Sequence changes in a minibinder for a DUF4258 domain-containing protein

The target is a DUF4258 domain-containing protein from Alphaproteobacteria.

Target sequence: MNGLNLSAHATTRMHQRGIRSEVVEALLTYGRCERSRGADVYFVDRRTRERVREEIGGKRFARIEKSLDAYLVVGEDGTLITAARSLRRFRRQ

Starting binder sequence: NLPGETEAERFARLMEESRGLIAALERDIRGHPERERHSETLNAFIKKLKKPKTADAARIVRNVMAVLLALVRQ

Structures and outcomes alike are computed rather than measured, with each change judged from its predicted interface.

Round 1 combines L21V in binder helix 1 with R37Y in helix 2. L21 rests on target M1, while R37 lies against target E22 and forms a salt bridge with E25. Relative to the starting design, our parent sequence for now, is this variant predicted to bind more tightly or more loosely?

Result: Far more loosely, and no reliable bound arrangement is predicted. A rigid ring may suit those glutamates less than a flexible polar chain, but either change could be responsible.

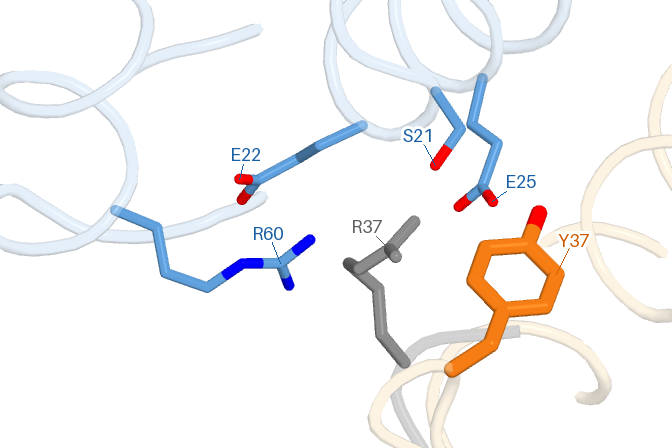
R37Y overlaid on the parent pose, with the old side chain gray, the new one orange, and target S21, E22, E25 and R60 blue. Only one of the repeated predictions is pictured each time, with dashes for its possible hydrogen bonds; the text follows the consensus of the predictions, so the two can differ.

Round 2 makes L71K in binder helix 3, where the leucine nestles against target L6, S21 and V24. Would you expect this to push affinity up or down?

Result: Far down in the prediction, with no dependable placement of the binder. The likely cost is putting a charge into a largely nonpolar patch.

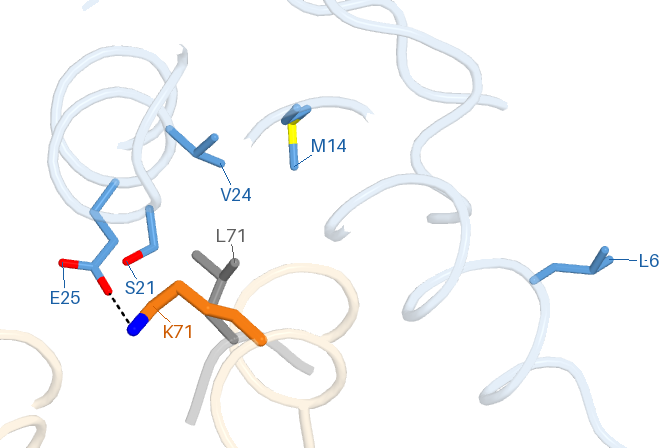
L71K beside target L6, M14, S21, V24 and E25.

Round 3 pairs I60F and A66K in helix 3. Binder I60 grazes target C33 and Y42, and binder A66 just reaches target N5 and G78. For predicted binding, is it a gain, a loss or a wash?

Result: A large loss. The complex is too uncertain to show new contacts. Both side chains grow, so crowding is plausible, though this round cannot say where.

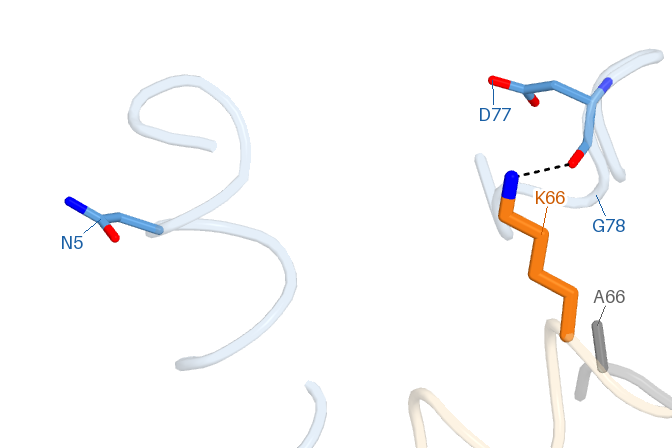
A66K beside target N5, D77 and G78.

Round 4 brings D56E and V64L, both in helix 3. Binder D56 has no lasting target contact, while V64 sits on target L28 and Y42. Does the pair improve predicted recognition of the target?

Result: Yes, predicted recognition improves greatly, and both changes enter the parent sequence. Binder E56 forms a salt bridge with target R35, despite lying near the like-charged D40. Binder L64 keeps the valine's partners. Elsewhere, binder F45 gains contact with target L28, and binder R37 loses its hold on target E22 and E25. An extra carbon may improve reach at 56 or nonpolar filling at 64, but the credit cannot be divided.

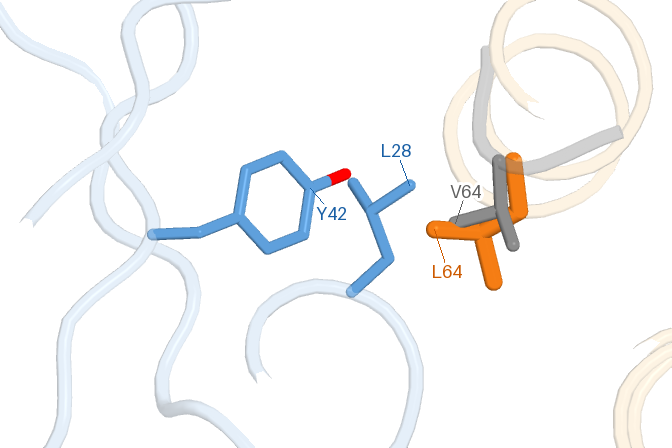
V64L beside target L28 and Y42.

Round 5 tries R37Q with L68Y. Binder R37 now only brushes target S21 and E25, and L68, in binder helix 3, leans on that same E25. Is the modelled binding tighter or looser than the parent sequence's?

Result: Much looser in the model. Q37 grazes target S21, Y68 settles on target S21 and V24, and the binder shifts, losing the hydrogen bond from its H38 to target E25. The larger ring may force that move, though it is not tested alone.

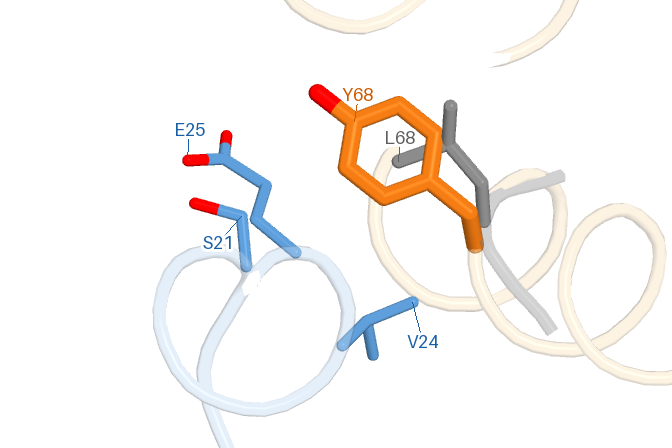
L68Y beside target S21, V24 and E25, with the old binder overlaid on the new pose.

Round 6 puts R37L and L68I at the same binder positions, replacing the arginine near target S21 and the leucine on target E25. What is your opinion: does predicted affinity go up or down?

Result: Far down, with no trustworthy complex predicted. Leucine offers no side-chain hydrogen bond to its polar neighbours, and isoleucine branches closer to the backbone than the residue it replaces. Either could matter.

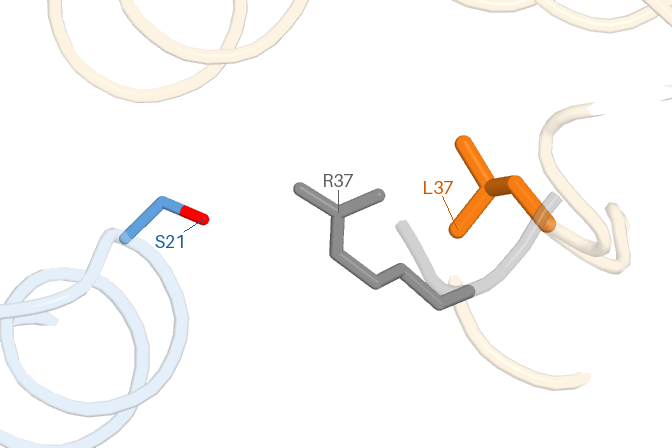
R37L overlaid on the parent pose, beside target S21.

Round 7 combines I60Y and V67T in helix 3. Binder I60 skims target C33, D40 and Y42, while V67 presses on target L28 and V74. A quick check on the prediction: gain, loss or wash?

Result: A large loss, leaving the binder's position unresolved. Threonine has roughly valine's shape but brings a hydroxyl to a greasy surface. The ring at 60, echoing round 3, is also a suspect.

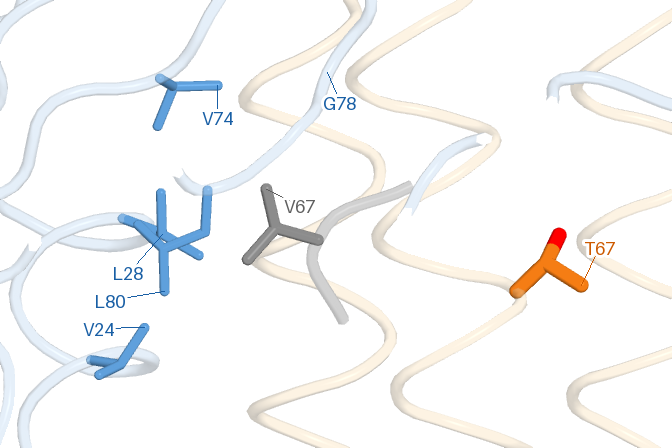
V67T overlaid on the parent pose, beside target V24, L28, V74, G78 and L80.

Round 8 makes E56Y alone. This binder glutamate pairs with target R35 and lies near target D40. Does tyrosine confer better predicted recognition?

Result: No, predicted recognition worsens sharply, and no convincing pose emerges. The salt bridge is necessarily gone, but the trouble may instead be a bulky ring among charged neighbours.

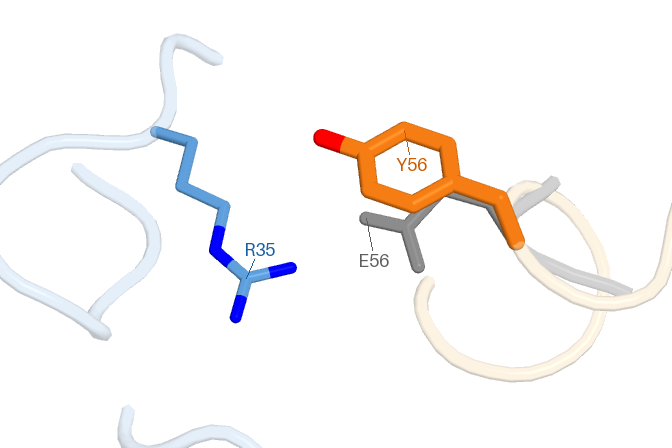
E56Y overlaid on the parent pose, beside target R35.

Round 9 joins E56D, shortening the partner of target R35, with N63D. Binder N63, in helix 3, hydrogen-bonds to the target backbone at G75, E76 and G78. Should we expect a tighter or a looser binder?

Result: A far looser one is predicted, with no contacts firm enough to read. Aspartate lacks asparagine's hydrogen-bond donor and brings negative charge to an acidic loop. That is a plausible cause, although reverting position 56 may contribute.

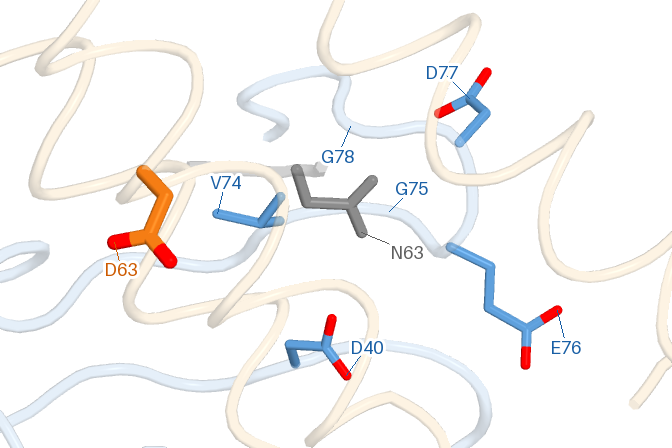
N63D overlaid on the parent pose, beside target D40 and V74 through G78.

Round 10 tests R59T in helix 3. Binder R59 forms a salt bridge with target D40, touches E76 and sits near the target's positive R35. Does predicted affinity move up or down?

Result: Steeply down, and the prediction finds no settled pose. Short, branched threonine probably cannot cover the same surface, and it is less comfortable in a helix.

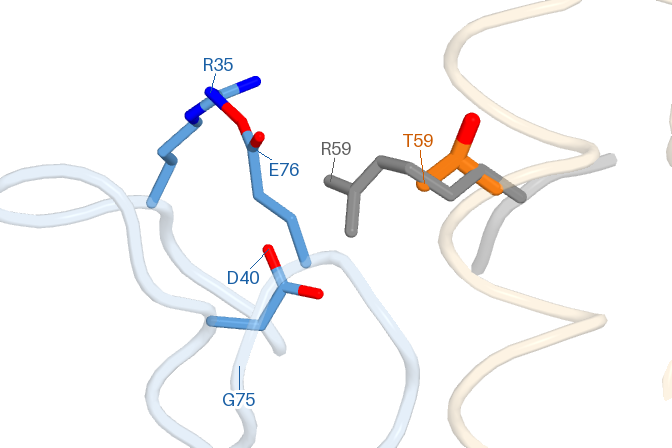
R59T overlaid on the parent pose, beside target R35, D40, G75 and E76.

Round 11 makes I60K, where the binder's isoleucine has only glancing contact with target C33, D40 and Y42. Is the prediction a gain, a loss or a wash?

Result: A gain, and K60 joins the parent sequence. It only brushes those same residues, so direct contacts do not explain the outcome, though its charge may complement target D40. Farther away, binder R37 regains its contact with target E22 and salt bridge with E25.

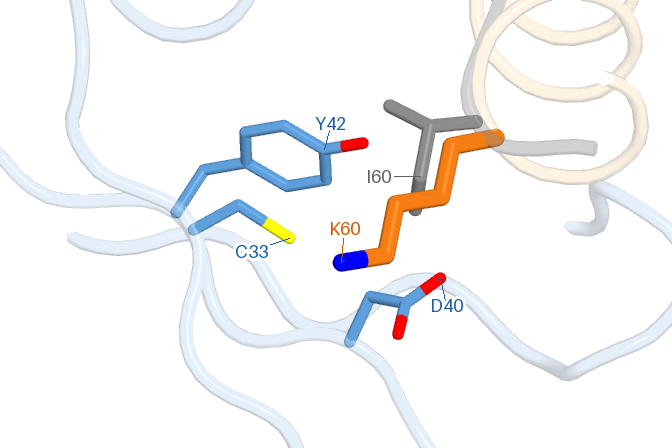
I60K beside target C33, D40 and Y42.

Round 12 introduces A70Q in helix 3, where the binder's alanine currently has no consistent target partner. Is recognition predicted to improve?

Result: No, predicted recognition is about the same, and A70 stays. Q70 hydrogen-bonds to the target backbone at G78 and L80 and touches T79. These bonds may only repay the cost of removing water from the polar groups.

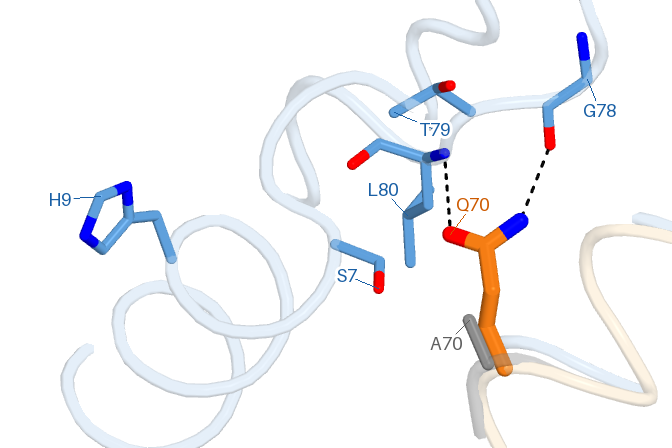
A70Q beside target S7, H9, G78, T79 and L80.

Round 13 couples R10Y in helix 1 with T41S in helix 2. Binder R10 makes no regular target contact, whereas T41 both hydrogen-bonds to target E25 and rests against it. Is predicted binding tighter or looser?

Result: Far looser in the model. Y10 finds no steady partner, and S41 keeps the hydrogen bond but loses the packing. The binder shifts, and its F45 leaves target L28. Threonine's methyl may help seat the helix, though an indirect effect of R10Y remains possible.

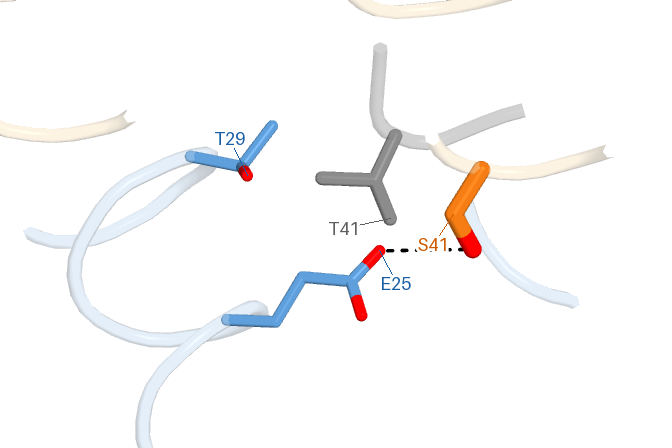
T41S beside target E25 and T29.

Round 14 makes R59M. The binder's arginine now forms salt bridges with target D40 and E76, still close to target R35. Which way would you expect affinity to go?

Result: Neither direction, the prediction suggests, so R59 stays. M59 lies against target E76, and binder K60 now rests on target D40. Compared with threonine, methionine suggests that length matters more than charge here, although round 10 lacked K60.

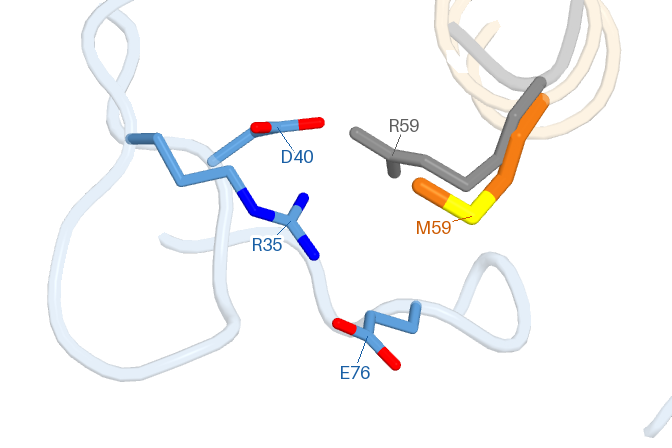
R59M beside target R35, D40 and E76.

Round 15 tries H38Y in helix 2, replacing a binder histidine that hydrogen-bonds to target E25. Predicted gain, loss or wash?

Result: A wash, and H38 stays. Y38 trades the hydrogen bond for packing on target E25, which binder L68 stops contacting. Binder Q74 gains hydrogen bonds to target T11 and S21. These exchanges may roughly cancel.

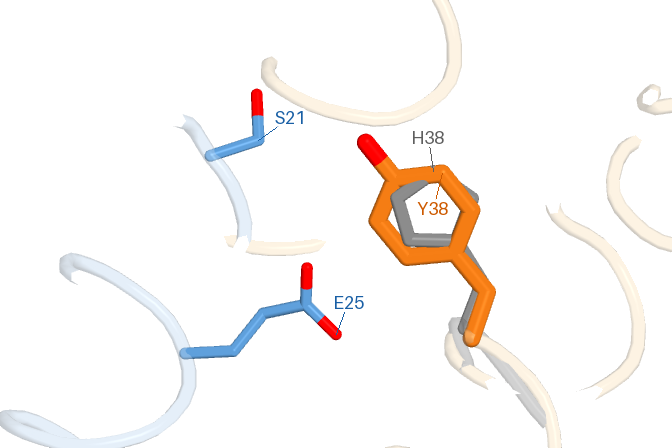
H38Y beside target S21 and E25.

Round 16 pairs A8E with R37Q. Binder A8, in helix 1, has no stable target contact. Binder R37 hydrogen-bonds to target S21, lies along E22 and E25, and forms a salt bridge with the latter. Does modelled recognition improve?

Result: No, modelled recognition is essentially unaffected, and neither change is kept. E8 gains no partner, while Q37 preserves the packing and hydrogen-bonds to target S21 and E25. A neutral polar chain apparently suffices, which points toward L68Y in round 5, albeit in a different parent sequence.

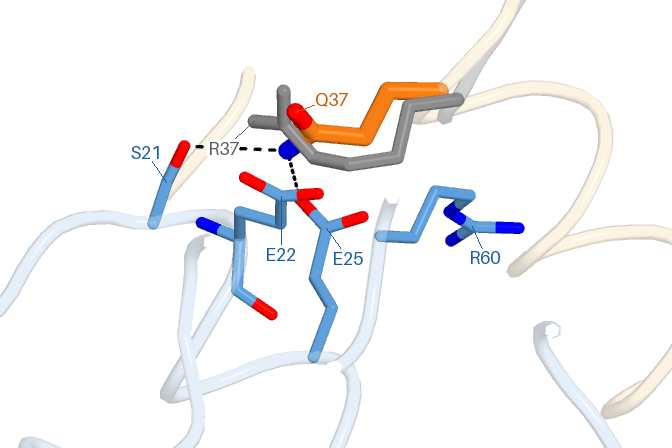
R37Q beside target S21, E22, E25 and R60.

Round 17 takes A66K by itself, where the binder's alanine now sits on target G78. Relative to the parent sequence, is the expected binding tighter or looser?

Result: Neither; predicted affinity roughly matches, so A66 stays. K66 touches target D77 and G78 and hydrogen-bonds to the D77 backbone. Since lysine fits in this background, I60F becomes the likelier cause in round 3.

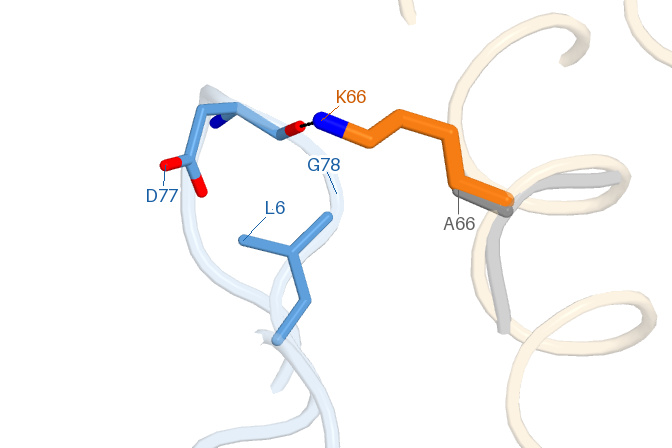
A66K beside target L6, D77 and G78.

Round 18 makes E56Q. In the present parent sequence, binder E56 lies near target D40 and no longer bridges to target R35. Does removing its charge push predicted affinity up or down?

Result: Neither direction, it seems, and E56 stays. Q56 has no persistent target contact, and relieving the like-charge pairing brings no evident benefit. Charge here appears dispensable, at least with K60 present.

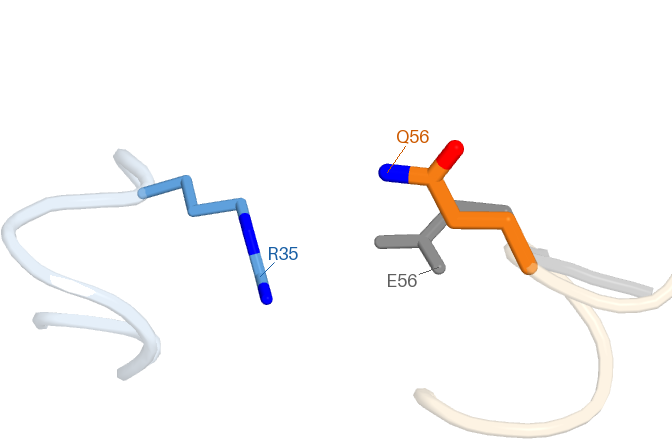
E56Q beside target R35.

The best design overall comes from round 11. It carries D56E, I60K and V64L, and is predicted to bind far better than the starting design.

Final binder sequence: NLPGETEAERFARLMEESRGLIAALERDIRGHPERERHSETLNAFIKKLKKPKTAEAARKVRNLMAVLLALVRQ

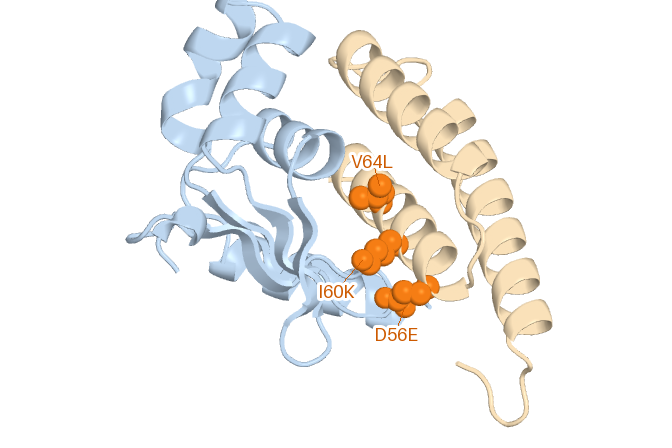
The final complex, with the target pale blue, the binder pale orange, and the side chains changed by D56E, I60K and V64L as orange spheres.

What, then, does this target want from a binder? The predictions favor a nonpolar core, with binder F45, L64 and V67 gathered around target L28, and binder L71 against target S21 and V24. Lysine at 71 is strongly disfavored. Threonine at 67 and tyrosine or isoleucine in place of L68 also fare poorly, though only tested alongside other changes.

Around target E25, the predictions favor side chains that can both pack and hydrogen-bond: arginine or glutamine at binder position 37, histidine or tyrosine at 38, and probably threonine at 41. The target loop from G75 to G78 appears to want a neutral hydrogen-bond donor such as binder N63, making aspartate a risk there.

Near target R35 and D40, the predictions favor long, flexible binder side chains: glutamate or glutamine at 56, arginine or methionine at 59, and lysine at 60. They argue against tyrosine at 56, threonine at 59 and probably aromatic rings at 60. Binder positions 66 and 70 accept lysine and glutamine respectively, but the added hydrogen bonds bring no predicted gain in affinity.